# Mutating an antibody Fv against a clostridial YlmC/YmxH sporulation protein

The target, a YlmC/YmxH family sporulation protein from Clostridia: MRLMELKGKEIINIYDGSRLGTLGEGDLIINVETGEIEALVLPGSRGLLSIWGRRQELVIPWEAVHKVGSEVITIDLGPP

The starting Fv: VH: QVQLQQPGAELVKPGASVKLSCKASGYTFTHYYIHWVKQRPGRGLEWIGRIYPKKGTTKYNEKFKSKATLTVDKPSSTAYMQLSSLTSEDSAVYYCARSPVLNFYEFEYWGQGTTLTVSS VL: QAVVTQESALTTSPGETVTLTCRSSTGDVRDLRFINWVQEKPDHLFTGLIGGTSNRFPGVPARFSGSLIGDKAALTITGAQTEDEAIYFCALLYNSVQVFGGGTKLTVL

The two are predicted to dock like this:
Amino acid sequence: MRLMELKGKEIINIYDGSRLGTLGEGDLIINVETGEIEALVLPGSRGLLSIWGRRQELVIPWEAVHKVGSEVITIDLGPP
Amino acid sequence: QVQLQQPGAELVKPGASVKLSCKASGYTFTHYYIHWVKQRPGRGLEWIGRIYPKKGTTKYNEKFKSKATLTVDKPSSTAYMQLSSLTSEDSAVYYCARSPVLNFYEFEYWGQGTTLTVSS
Amino acid sequence: QAVVTQESALTTSPGETVTLTCRSSTGDVRDLRFINWVQEKPDHLFTGLIGGTSNRFPGVPARFSGSLIGDKAALTITGAQTEDEAIYFCALLYNSVQVFGGGTKLTVL
Repeated sequence: MRLMELKGKEIINIYDGSRLGTLGEGDLIINVETGEIEALVLPGSRGLLSIWGRRQELVIPWEAVHKVGSEVITIDLGPP
Repeated sequence: QVQLQQPGAELVKPGASVKLSCKASGYTFTHYYIHWVKQRPGRGLEWIGRIYPKKGTTKYNEKFKSKATLTVDKPSSTAYMQLSSLTSEDSAVYYCARSPVLNFYEFEYWGQGTTLTVSS
Repeated sequence: QAVVTQESALTTSPGETVTLTCRSSTGDVRDLRFINWVQEKPDHLFTGLIGGTSNRFPGVPARFSGSLIGDKAALTITGAQTEDEAIYFCALLYNSVQVFGGGTKLTVL
């Protein structure tokens, strides 16, 4: 899978179906010693972002990823 | 109310292992990270690692990867850190702290710490 | 290799506004996006205050606020109280590791 393919996927919390957005113009945090993805950094959105609070970015640890599908990345966060 | 309960002190001998506990209450244990932090006098705070109780997955500061092992017991809502091959450098106060899974750098609630003394 | 720098000590008076700062040795202000402010009171009592630039955690008094000022993250206490006397740490996420500053001892006379 190439980075461009990953950046285009919608991120969805499977617990409540909420849409977090796409990686898009965001970032990756990578462990430079292992080369593994540690986290996705989603850019701030002007839409409904109650989980964002006052934050300009949302950091999603890779271990919260449930599945990387063809069109979506699912994460499992459970209740707040 | 969210609480993280830790024993106040542990006394152990060099070369031994110890298992420090952190009992969580007041929230759904499996839905938040538990982090561990080391504090030595004059040395500040050092992040050891975190555990995601839902999956049992861990992340470690590479500095501590051969020293610390993080586990959980879901039925008792208790997180554990085992420290191996103890030396005097391991004498410190050890905290557990909770963070959300998203923006996992945000340490909201802390235990009161366990003072570990490694002494012959 | 990142070092997080804070004032070692600050003194204020009740009712005054005081600002504590936190800077990364990398000089990259983007590192300040992933910051956490915590308070240590006597007997190892740690409490989270602010996550990210300005997100105040539930139950934290409104006199505590976070911001960016130039190349530094800032914790501002508007109308300091005697109970705010404490050590304040900032921590930031750098290369997948939480890195703590040395802490600022705030004295409220």

Antibody residues carry H: or L: for the heavy or light chain, and target residues have no prefix. Numbering runs sequentially along each chain, not by an antibody scheme. All structures and binding outcomes here are computed rather than measured.

The site centres on a strand running from E57 to P61, where CDR-H3 lies against L58, V59 and P61. Charged residues ring this hydrophobic stretch. CDR-H2 faces E38, E63 and D76, CDR-L1 faces D27 and E57, and CDR-H3 also reaches R55. CDR-H1 meets the target's C-terminal tail, G78 to P80. The starting Fv is our first baseline.

## 1. H:F104→Y, L:T53→A, L:Q98→L

H:F104 rests on A39, V59 and P61, while neither light-chain residue makes steady contact. With these three mutations, the complex is predicted to be about as stable as before, so the baseline stays.

Tyrosine covers the same patch, and L:F34 picks up I29. The ring probably does the work, with the hydroxyl adding little.

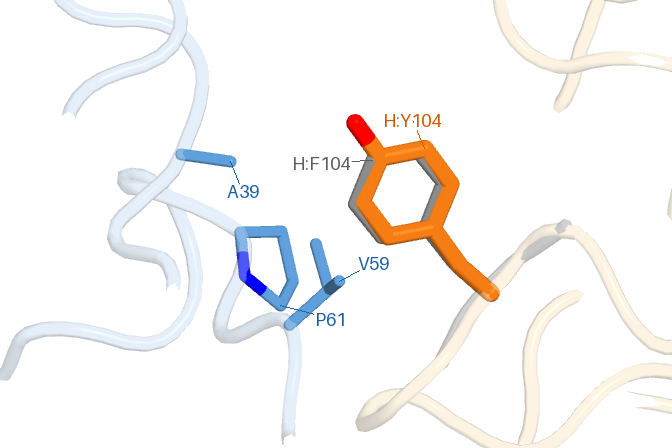
H:F104→Y beside A39, V59 and P61, with the old side chain gray, the new one orange and target residues blue. Throughout, dashed lines are the polar contacts of just the one model drawn; only those that persist from model to model count as bonds in the text.

## 2. H:Y52→V, H:N103→V, H:E106→L

H:Y52 hydrogen-bonds to the D76 backbone, H:N103 to the V59 backbone, and H:E106 forms a salt bridge with R55. The predicted consequence for complex formation is a large loss.

The pose shifts and all those polar links disappear. Of the new residues, only H:V103 finds a partner, L58. Aliphatic side chains cannot replace side-chain hydrogen bonds or a charge pair, which likely explains the loss, though we cannot apportion it.

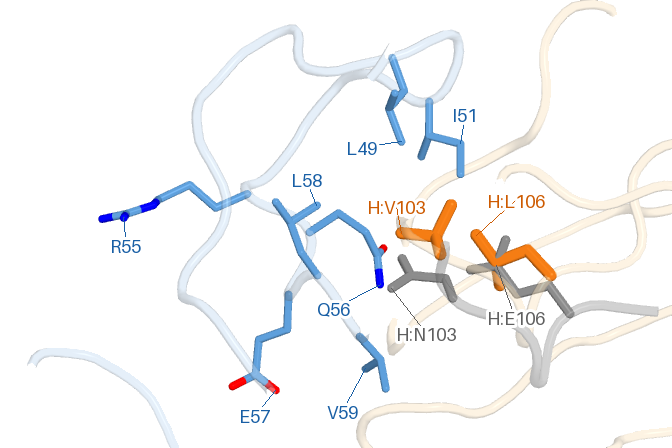
H:N103→V and H:E106→L beside the target stretch from R55 to V59.

## 3. H:F104→W

This enlarges the ring sitting on A39, V59 and P61. What the mutation does, basically, is leave predicted binding where it was, and we keep phenylalanine.

Tryptophan holds V59 and P61 but not A39. The patch seems to accept different aromatics without rewarding extra size.

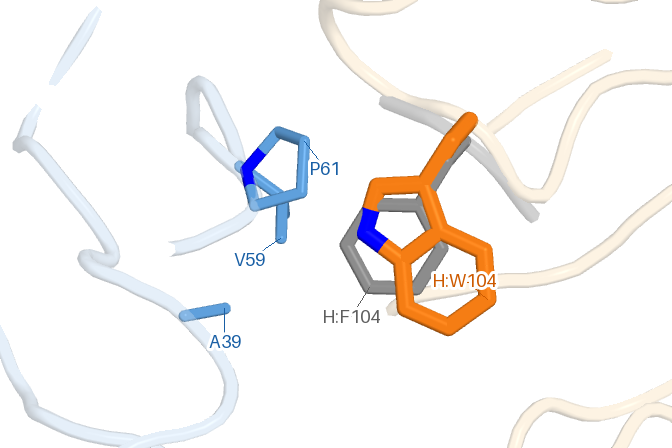
H:F104→W with A39, V59 and P61.

## 4. H:H31→Y

In CDR-H1, H:H31 lies against G78 and P79. In silico, tyrosine here should raise affinity, and this mutant becomes the baseline.

H:Y31 keeps both contacts, extends over D76 and L77, and hydrogen-bonds to D76. The longer ring and its hydroxyl apparently suit the tail well enough to outweigh a lost salt bridge between H:R50 and E63.

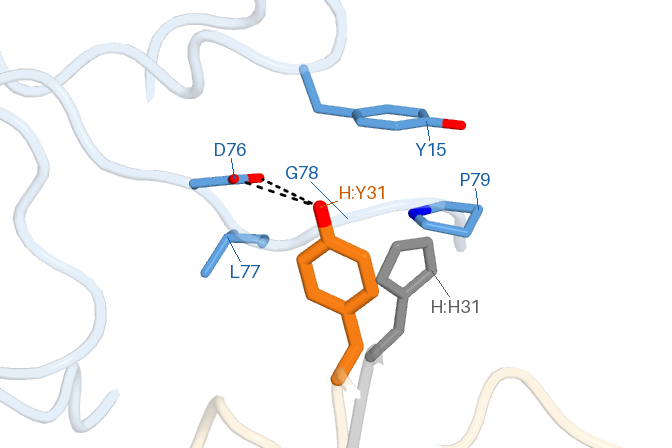
H:H31→Y among Y15, D76, L77, G78 and P79.

## 5. H:T57→I, H:L102→P, H:F107→L

In this baseline H:T57 hydrogen-bonds to E63, H:L102 touches I60 and L77, and H:F107 has no steady target contact. Of the two, baseline and mutant, the better predicted binder is the mutant, so all three mutations carry forward.

H:I57 leans on E63, H:P102 settles against W52 and L58, and H:L107 stays off the target. Proline may stiffen CDR-H3 while offering a compact hydrophobic face, but this comparison cannot assign the credit to one mutation.

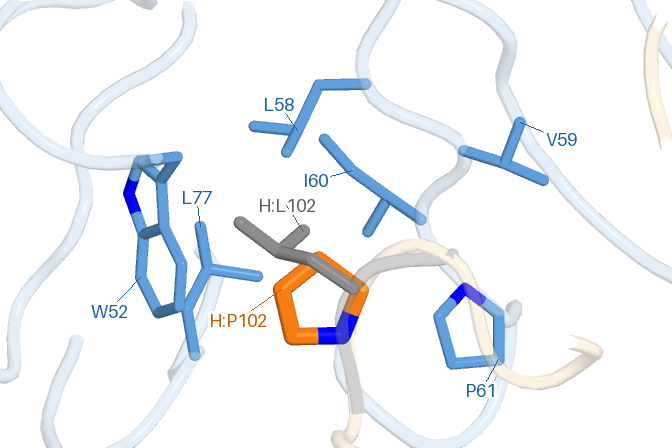
H:L102→P with W52, L58, I60 and L77.

## 6. L:F34→Y

L:F34, in CDR-L1, contacts I29, E57 and V59. Assuming it gains a hydroxyl, the complex is expected to be roughly as stable as before, and the baseline stands.

The tyrosine hydrogen-bonds to E57, but L:R33 loses its salt bridges to D27 and E57. This looks like an even trade of polar contacts.

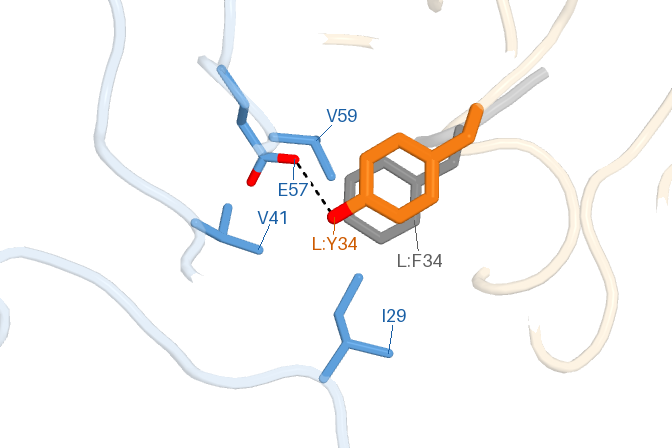
L:F34→Y near I29, V41, E57 and V59.

## 7. L:V97→H

L:V97 sits in CDR-L3 without a lasting contact with the target. The computed effect on complex formation is negligible, and valine stays.

Histidine finds no partner either, presumably because the position is too far from the target.

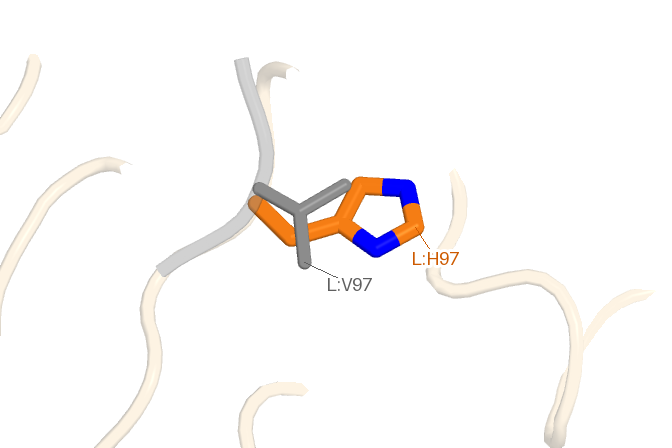
L:V97→H, with no target residue near enough to be drawn.

## 8. H:I57→V

This trims a carbon from the CDR-H2 side chain lying on E63. The mutation leaves modelled binding essentially as it was, so isoleucine remains.

Valine still reaches E63, and H:K55 now rests there too, while H:K54 loses its salt bridge to D76. Either branched side chain seems adequate.

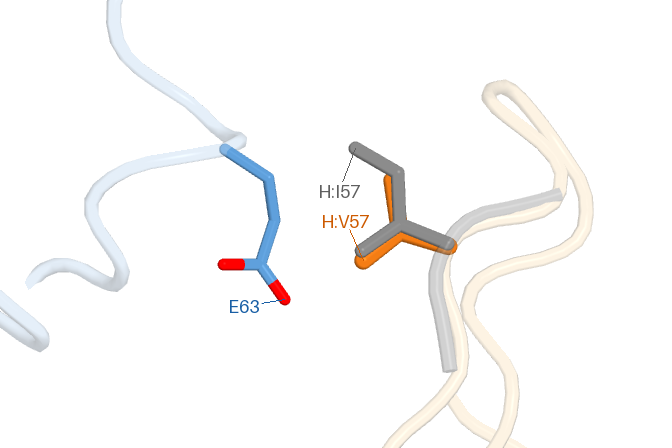
H:I57→V next to E63.

## 9. H:Y33→R, H:Y52→R, H:I57→H

All three old residues surround E63. H:Y33 hydrogen-bonds to it and covers P61, and the other two lie against it. By computation, the mutations should lower affinity sharply, and we drop them.

The model gives no reliable placement, so there are no new contacts to read. Arginines might seem natural partners for a glutamate, but they may crowd positive charge beside H:R50, H:K54 and H:K55 while removing the aromatic surface.

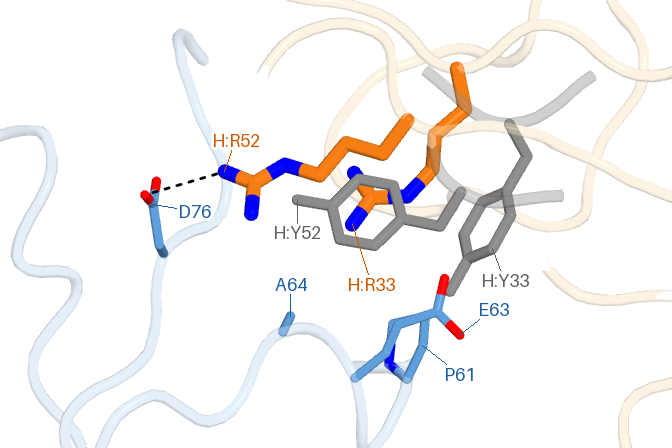
H:Y33→R and H:Y52→R with P61, E63, A64 and D76.

## 10. H:K59→N, H:P102→F, H:E106→Y

H:K59 pairs with E38, H:E106 with R55, and H:P102 sits on W52 and L58. Between this mutant and the baseline, the better predicted binder is the baseline.

Both salt bridges go, with H:N59 only grazing E63 and H:Y106 grazing Q56. H:F102 keeps L58 but exchanges W52 for L77. The missing charge pairs and the altered loop packing could each contribute.

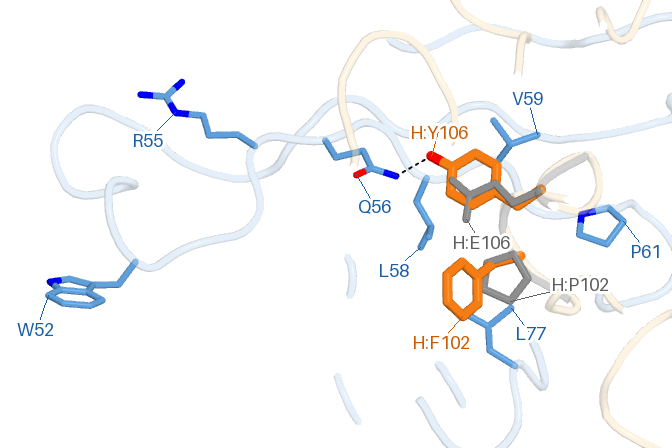
H:P102→F and H:E106→Y with W52, R55, Q56, L58 and L77.

## 11. H:Y31→H, H:V101→I, H:P102→E

H:Y31 now spans Y15, D76, G78 and P79, H:V101 touches P61, and H:P102 meets W52 and L58. If the Fv takes these mutations, the complex is predicted to be far less stable.

Histidine retreats to G78 and P79, losing the D76 hydrogen bond. H:I101 adds L77, while H:E102 keeps only L58. Undoing the gain from mutant 4 probably hurts, as may placing a carboxylate against a leucine.

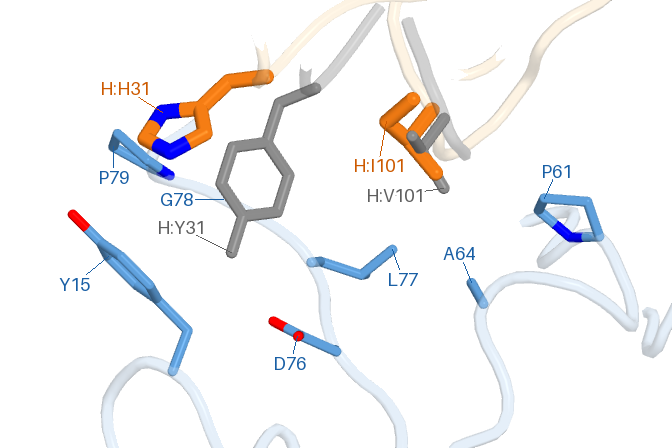
H:Y31→H and H:V101→I with Y15, P61 and D76 through P79.

## 12. H:Y31→W, H:Y33→D, H:Y52→K

Of these tyrosines, H:Y31 bonds to D76, H:Y33 bonds to E63 while covering P61, and H:Y52 flanks E63. For complex formation, the modelled result is a heavy loss.

Tryptophan covers Y15 and the tail but misses D76, and H:K52 scarcely reaches E63. H:D33 puts a negative charge close to that same glutamate. Repulsion is a plausible culprit, though it is not tested alone.

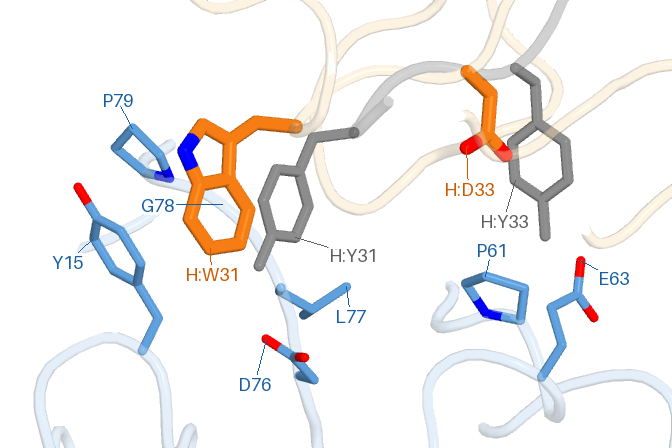
H:Y31→W and H:Y33→D with Y15, P61, E63 and D76 through P79.

## 13. H:P102→W

Here only the proline on W52 and L58 changes. What tryptophan does is reduce predicted binding, so proline stays.

H:W102 contacts L77 instead and makes a main-chain hydrogen bond with V59, while H:N103 loses its own main-chain bond there. I infer that the bulky residue alters how the loop lines up with the strand. Like leucine, phenylalanine and glutamate at this position, it fails to engage W52.

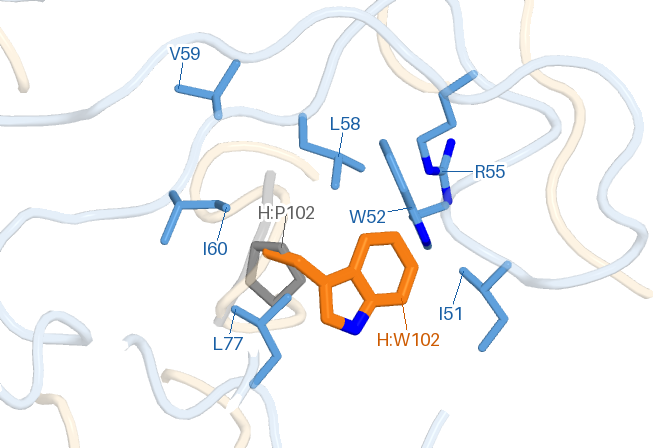
H:P102→W with W52, L58, V59 and L77.

## 14. H:Y52→L, H:V101→A, H:N103→I

H:Y52 touches E63 and H:V101 touches P61, while H:N103 hydrogen-bonds to the backbone of E57 and V59. In silico, this combination should lower affinity greatly.

Leucine and alanine only brush the target, and H:I103 retains just R55. H:Y31 also lets go of D76. As in mutant 2, a β-branched hydrophobe replaces the asparagine and the strand hydrogen bonds vanish, which suggests they matter, although both mutants also remove H:Y52.

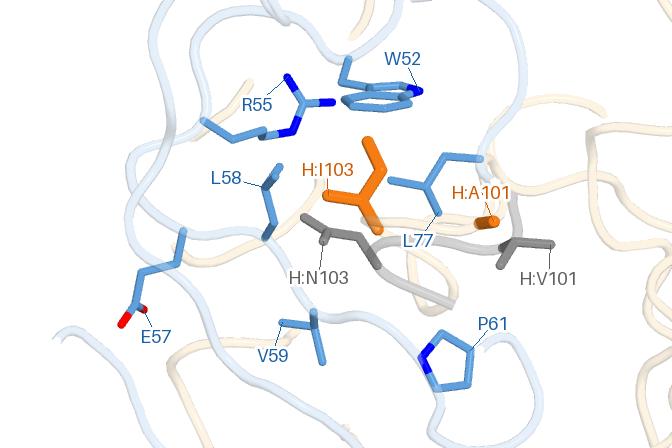
H:N103→I and H:V101→A with R55, E57, V59, P61 and L77.

## 15. H:K55→Y, H:V101→W, H:E106→R

H:K55 bonds to the E63 backbone, H:V101 sits on P61, and H:E106 pairs with R55. Of the two designs, the baseline is by far the better predicted binder.

H:Y55 bonds to D76, and H:W101 spreads from P61 to A64, I75, D76 and L77. Meanwhile H:Y31 loses D76 and H:P102 loses W52, so the new bulk seems to displace existing contacts. H:R106, now the same charge as R55, has no steady partner.

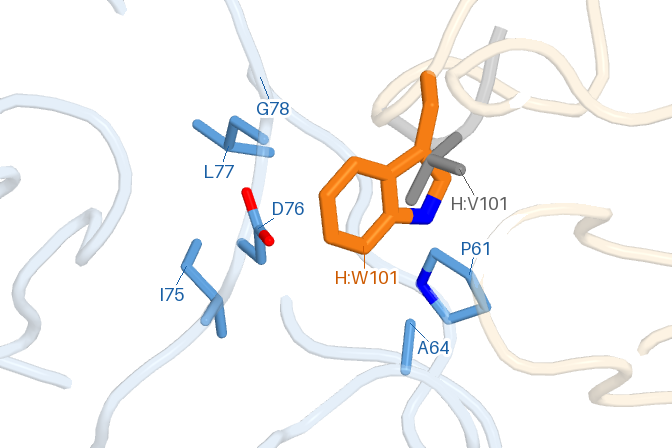
H:V101→W among P61, A64 and I75 through G78.

## 16. H:Y32→R, H:F104→V, L:R33→L

H:Y32 lies on P79, H:F104 covers V59 and P61, and L:R33 bridges D27 and E57. Given these mutations, the complex is expected to be less stable, and the baseline holds.

The Fv shifts, and H:Y31 loses D76. H:R32 bonds to the backbone of P79 and P80, H:V104 sits on P61 and L77, and L:L33 trades the salt bridges for V59. Losing the ring and the charge pairs together may be what lets the pose move.

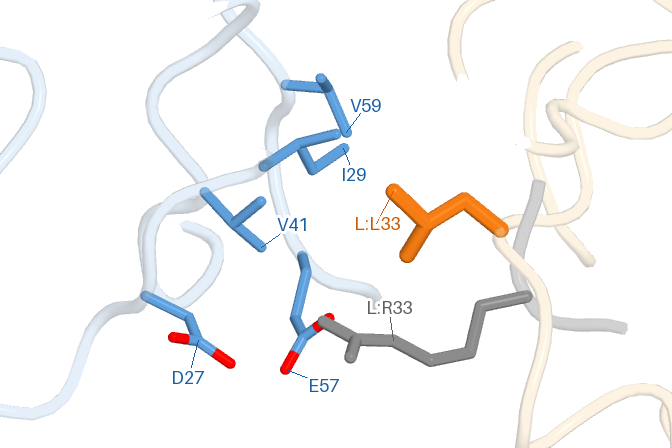
L:R33→L with D27, I29, V41, E57 and V59.

## The resulting design and what the target favors

The best design overall is mutant 5, carrying H:H31→Y, H:T57→I, H:L102→P and H:F107→L. Its interface is modelled with confidence, and it is predicted to bind better than the starting Fv.

Its sequence: VH: QVQLQQPGAELVKPGASVKLSCKASGYTFTYYYIHWVKQRPGRGLEWIGRIYPKKGITKYNEKFKSKATLTVDKPSSTAYMQLSSLTSEDSAVYYCARSPVPNFYELEYWGQGTTLTVSS VL: QAVVTQESALTTSPGETVTLTCRSSTGDVRDLRFINWVQEKPDHLFTGLIGGTSNRFPGVPARFSGSLIGDKAALTITGAQTEDEAIYFCALLYNSVQVFGGGTKLTVL

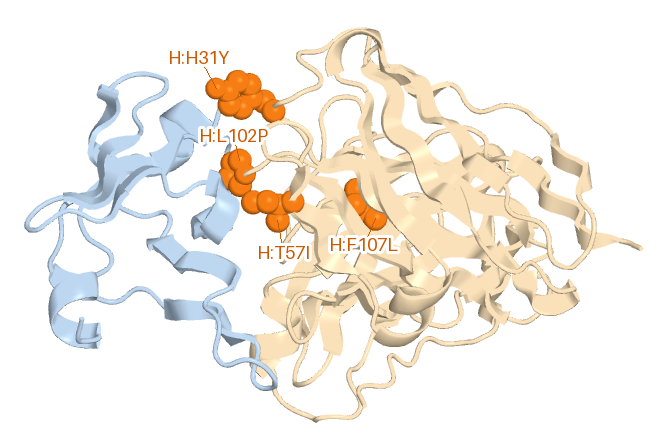
The whole final complex, with the target pale blue, the Fv pale orange and side chains that differ from the start as orange spheres.

Along the central strand, the predictions favor a close-fitting CDR-H3: a modest hydrophobe such as H:V101 on P61, H:P102 against W52 and L58, H:N103 bonded to the strand backbone, and an aromatic over V59 and P61, where tyrosine or tryptophan does about as well as H:F104. At the tail they favor H:Y31, which combines packing with a hydrogen bond to D76 and is the one gain made by a single mutation.

Around the rim, they favor keeping H:Y33 and H:Y52 beside E63, along with complementary charges: H:E106 for R55, H:K59 for E38 and, less clearly, L:R33 for D27 and E57. These preferences, like those for H:V101 and H:N103, rest on combined mutations and are less certain.

The predictions argue against like charges facing E63 or R55, charged replacements for the tyrosines around E63, hydrophobic replacements for H:N103, and bulky rings in place of H:V101 or H:P102. Extra contact seems to help little when it displaces the strand hydrogen bonds or the hold of H:Y31 on D76.